User: The target is the BolA protein from Rhodobacterales.

Target sequence: MRLDAQIRDRLQAAFRPQRLEVINESAQHAGHAGDDGSGESHWRVRISDESFEGQSRIARHRAIHAAIGRDLMDRIHALAIEIG

Starting binder: MELSEEEKEEAKKVKEKALELAKEGKKKELKSFIYAFNLAKSFARVFAEDGNDPSEEDLKEFMKVLSEEDLSEAEKNMLMEALVQLIQEKKKAQ

Expert: All structures and binding effects discussed here are predicted by computation, not measured.

User: What do K13A and V46D do to the starting binder?

Expert: Together they are predicted to be strongly beneficial, and this mutant becomes the incumbent, the design that further changes build on. The start has no reliable binding pose. Now Asp46, on binder helix 2, forms a salt bridge with target Arg57 and rests against target His61. Ala13, on binder helix 1, makes no lasting contact, so the new charge pair is the likelier cause, though the changes are not separated.

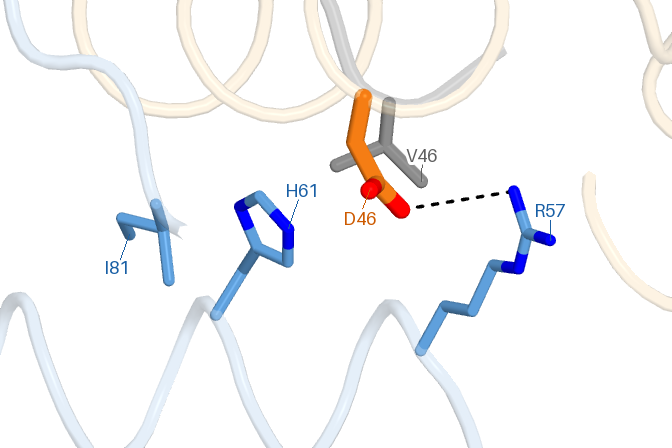
V46D beside target Arg57, His61 and Ile81, with the old side chain gray, the new one orange and target residues blue. Throughout, dashed lines are the polar contacts of just the one model drawn; the text counts only contacts that most of the models share.

User: What about F47N with D50E?

Expert: The pair is predicted to be neutral, so the incumbent stays. On binder helix 2, Asn47 hydrogen-bonds to target Arg57 where Phe47 leans on it, while Glu50 gives up Asp50's salt bridge to that arginine. Gain and loss may cancel.

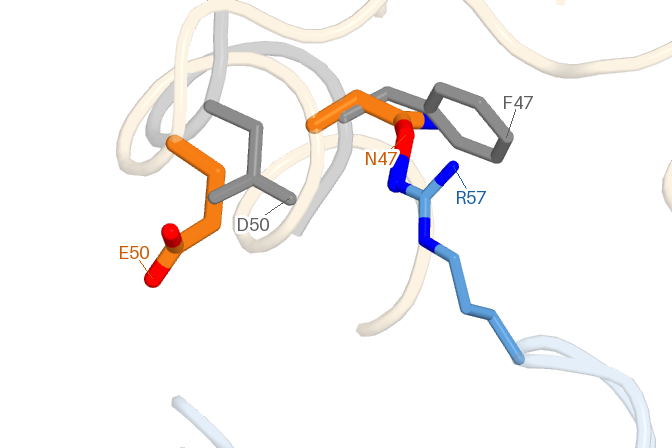
F47N and D50E beside target Arg57.

User: And D46N with F47L?

Expert: This mutant is predicted to be strongly deleterious and is dropped. Binder Asn46 hydrogen-bonds to target His61 and the Ile81 backbone but loses the salt bridge to Arg57, which binder Leu47 only grazes. The new hydrogen bonds apparently cannot make up for a looser hold on that arginine.

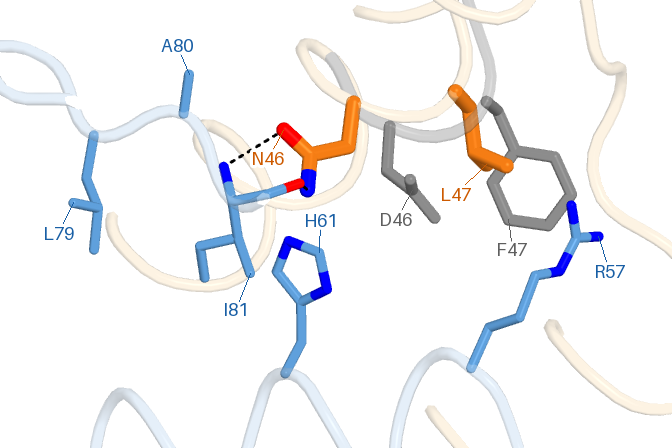
D46N and F47L with target Arg57, His61, Leu79, Ala80 and Ile81.

User: How does K41Q fare?

Expert: It is predicted to be neutral and is not kept. Lys41, on binder helix 2, hydrogen-bonds to the backbone of target His77, whereas Gln41 hardly reaches it. That bond seems dispensable.

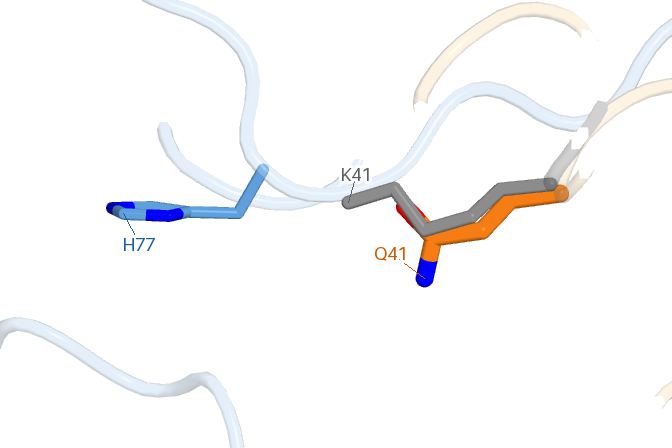
K41Q beside target His77.

User: What does D46N do alone?

Expert: Alone it is predicted to be deleterious, so Asp46 stays. The similarly sized but uncharged amide keeps touching target His61 and gains Ile81, yet loses the Arg57 salt bridge, and binder Tyr35 and Lys41 lose contacts too. This suggests that the charge matters, and that F47L adds to the damage in the earlier pair.

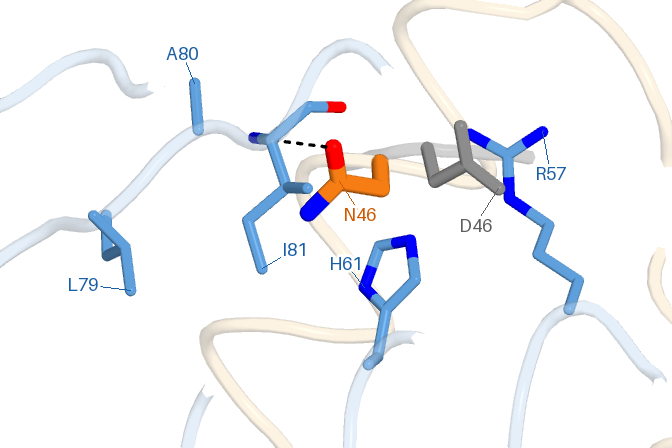
D46N with target Arg57, His61, Leu79, Ala80 and Ile81.

User: What happens with E61V?

Expert: The change is predicted to be deleterious, and the incumbent stands. Glu61, on binder helix 3, lies against target Ile58 and hydrogen-bonds to Ser56. Valine keeps only the Ile58 contact, so a polar tip probably suits this spot better.

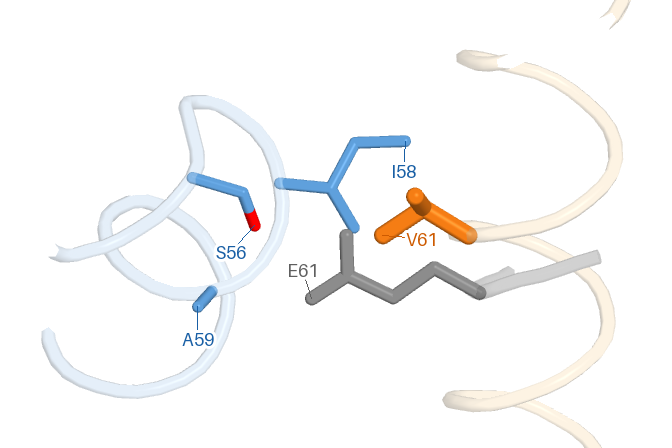
E61V near target Ser56, Ile58 and Ala59.

User: And L39Y?

Expert: Tyrosine here is predicted to be deleterious and is set aside. Leu39, on binder helix 2, sits against target His65, and Tyr39 touches Arg62 as well. The added contact does not explain the decline, though the larger ring may fit poorly.

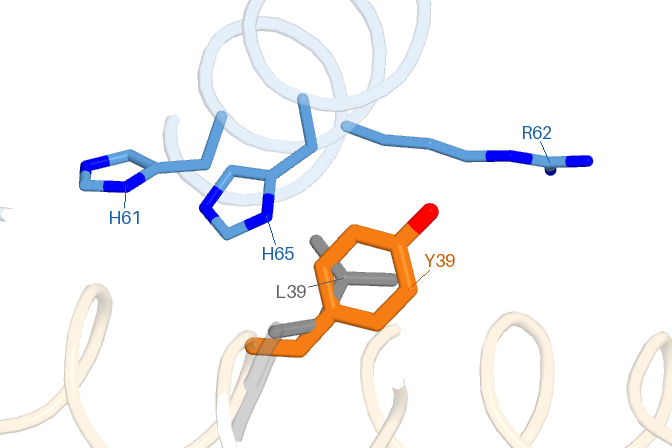
L39Y with target His61, Arg62 and His65.

User: What comes of D46K with E61R?

Expert: They are predicted to be strongly deleterious, and neither is kept. No reliable pose remains, whereas the incumbent's Asp46 pairs with target Arg57 and its Glu61 bonds to target Ser56. Two new positive charges plausibly repel this arginine-rich surface.

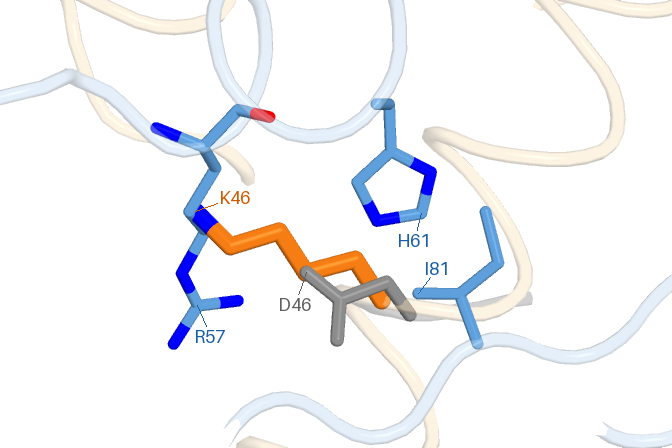
D46K, laid onto the earlier design's pose, with target Arg57, His61 and Ile81.

User: How about E2M, K41Q and D46N together?

Expert: The trio is predicted to be strongly deleterious and is discarded. In the incumbent, these binder positions touch target His32, His77, Arg57 and His61, but the mutant cannot be placed with confidence. Losing Asp46's charge probably contributes, although D46N alone costs less.

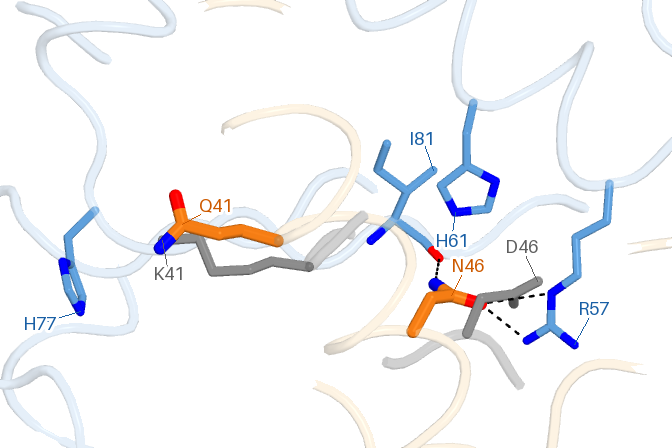
D46N and K41Q with target Arg57, His61, His77 and Ile81.

User: What does E2A do?

Expert: Its effect is predicted to be neutral, leaving the incumbent in place. Glu2, in a binder loop, rests on target His32, and alanine gives that up at no evident cost.

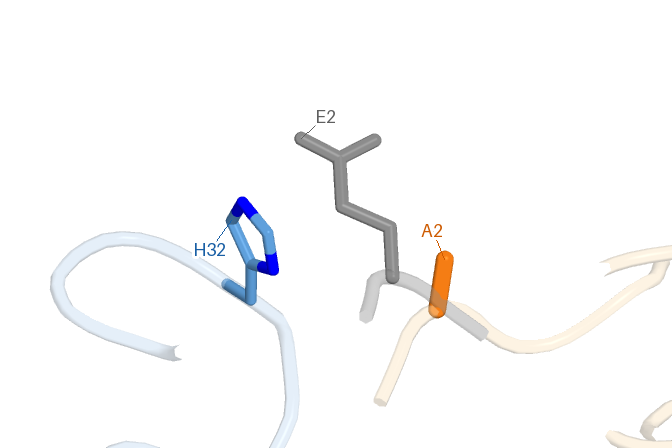
E2A beside target His32.

User: And Y35F?

Expert: This change is predicted to be beneficial and joins the incumbent. Tyr35, on binder helix 2, touches target His65 and Arg70 and hydrogen-bonds to the Ala66 backbone. Phe35 instead lies against target Arg62 and His65, while binder Leu39 gains contact with target Ile58 and Arg62. Removing the hydroxyl may let the nonpolar side chains settle better, outweighing lost polar bonds, including those to target Ser56 and Arg70.

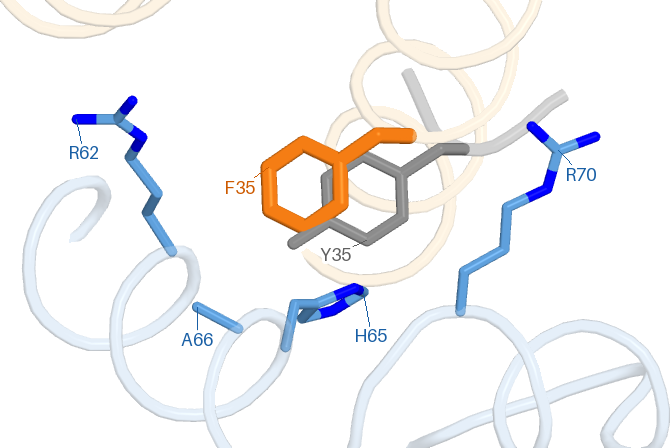
Y35F with target Arg62, His65, Ala66 and Arg70.

User: What about E10I with N38R?

Expert: The combination is predicted to be beneficial, and both carry forward. Asn38, on binder helix 2, only brushes target His65 and Met73. The longer Arg38 lies along target Met73 and Asp74 and forms a salt bridge with the latter. That probably drives the gain, but E10I, on binder helix 1, could help without any lasting target contact.

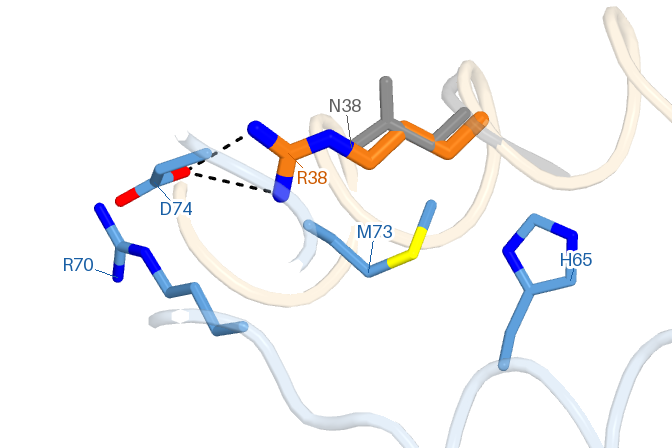
N38R with target His65, Arg70, Met73 and Asp74.

User: How does S42H turn out?

Expert: It is predicted to be strongly deleterious, so serine stays. Ser42, on binder helix 2, hydrogen-bonds to target His61 and His65, while the mutant has no dependable pose. There is probably too little room for a ring beside those histidines.

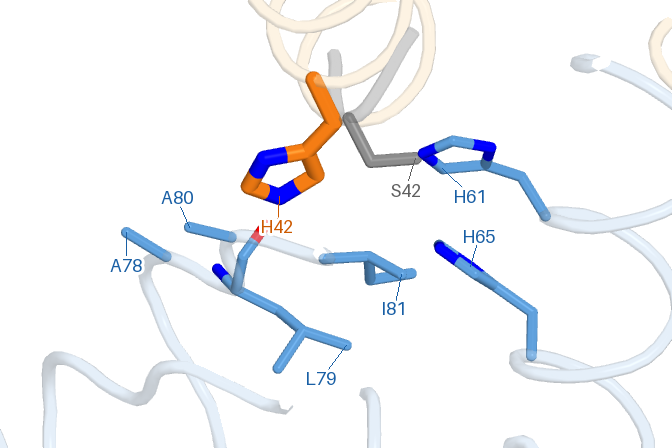
S42H with target His61, His65 and Ala78 through Ile81.

User: And D46L with E49Y?

Expert: These are predicted to be strongly deleterious, and the incumbent holds. Asp46 and Glu49, on binder helix 2, form salt bridges with target Arg57 and Arg44, respectively. With both replaced, no trustworthy pose emerges. The lost charge pairs are a likely reason, though their shares are unknown.

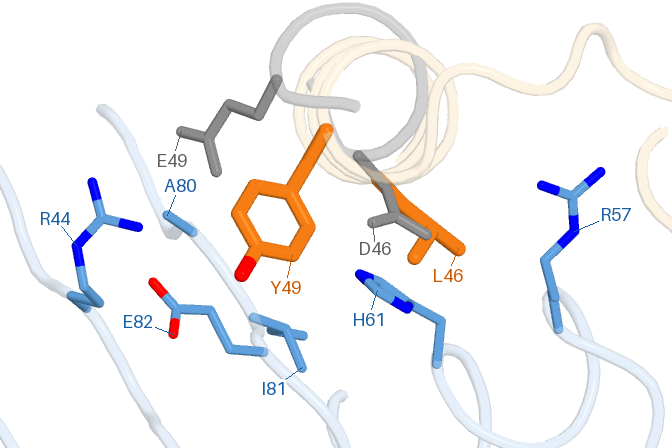
D46L and E49Y with target Arg44, Arg57, His61 and Ala80 through Glu82.

User: What do V65D and E68D do?

Expert: The net effect is predicted to be neutral, and neither is adopted. On binder helix 3, Asp65 keeps valine's contacts with target Ile58 and Arg62 and adds a salt bridge to Arg62, while the shorter Asp68 loses Glu68's bridge to it. The charge pair seems simply to move.

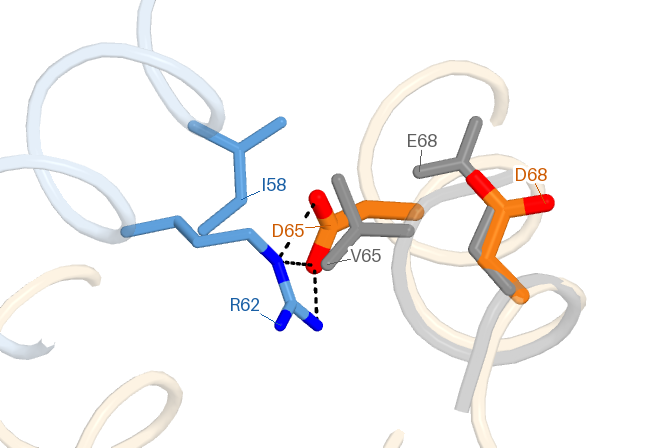
V65D and E68D beside target Ile58 and Arg62.

User: What about F35M with L39K?

Expert: This pair is predicted to be strongly deleterious and is dropped. The pose shifts, and binder residue 35 moves from target Arg62 and His65 to Met73 and Asp74. Binder Leu39 touches target His61, Arg62 and His65, but Lys39 keeps only His65, and binder Arg38 loses its salt bridge. A positive charge near target Arg62 may be responsible, though it is not tested alone.

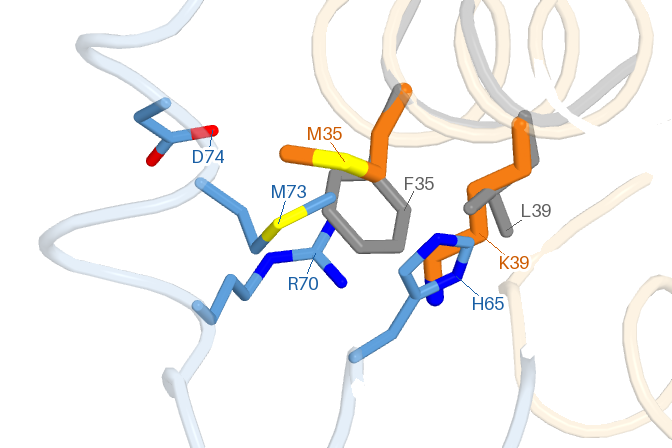
F35M and L39K, with the old binder laid onto the new pose, near target His65, Arg70, Met73 and Asp74.

User: And S32E, F35M and F43L?

Expert: Together they are predicted to be beneficial, giving a new incumbent. All lie on binder helix 2. Met35 trades the ring's contacts with target Arg62 and His65 for Arg70 and Met73. Leu43 touches target Arg57, Ile58 and His61 just as Phe43 does, and position 32 makes no lasting contact either way. No single change can take the credit, but Met35 is evidently acceptable in this setting, with Leu39 intact.

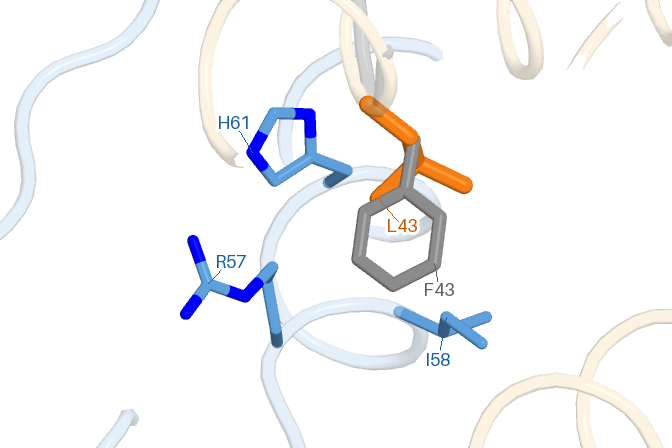
F43L with target Arg57, Ile58 and His61.

User: How does E2Y fare?

Expert: Tyrosine is predicted to be neutral and is not kept. Binder Glu2 only skims target His32, and Tyr2 finds no stable partner, consistent with this loop position mattering little.

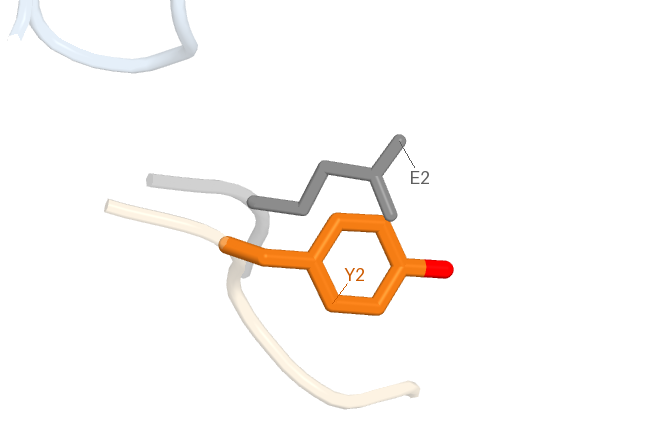
E2Y, with no target residue close enough to be drawn.

User: Which design is best overall?

Expert: The incumbent carrying E10I, K13A, S32E, Y35M (by way of Phe35), N38R, F43L and V46D is predicted to be far better than the start, with a confidently modelled interface.

Final binder: MELSEEEKEIAKAVKEKALELAKEGKKKELKEFIMAFRLAKSLARDFAEDGNDPSEEDLKEFMKVLSEEDLSEAEKNMLMEALVQLIQEKKKAQ

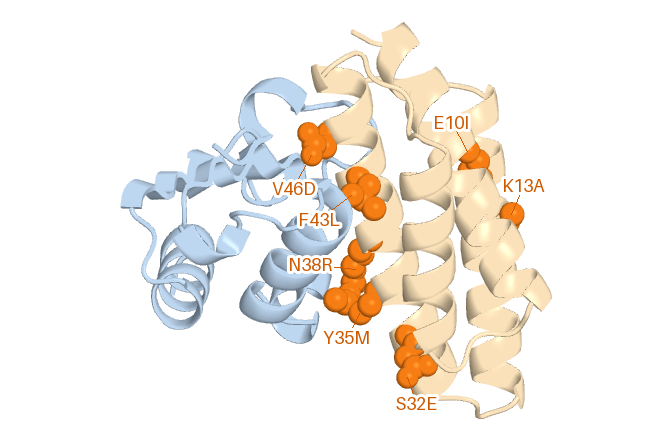
The whole final complex, with the target pale blue, the binder pale orange and side chains that differ from the start as orange spheres.

User: What does this target want from a binder?

Expert: The predictions favor an interface carried by binder helix 2, with charges matched to the target's. Support is clearest for binder Asp46 against target Arg57. Binder Glu49 pairs with target Arg44 and binder Arg38 with target Asp74, though neither is tested alone. On binder helix 3, they favor Glu61 near target Ser56, while an acid at either 65 or 68 can meet target Arg62.

Among these charges, they favor a small, hydrogen-bonding binder Ser42 beside target His61 and His65, with nonpolar binder residues nearby: leucine at 39, leucine or phenylalanine at 43, and methionine or phenylalanine at 35. Binder positions 2 and 41 appear more forgiving. The changes to avoid, by these predictions, are removing or reversing the charge at 46 or 61, adding bulk at 42, and placing tyrosine or probably lysine at 39.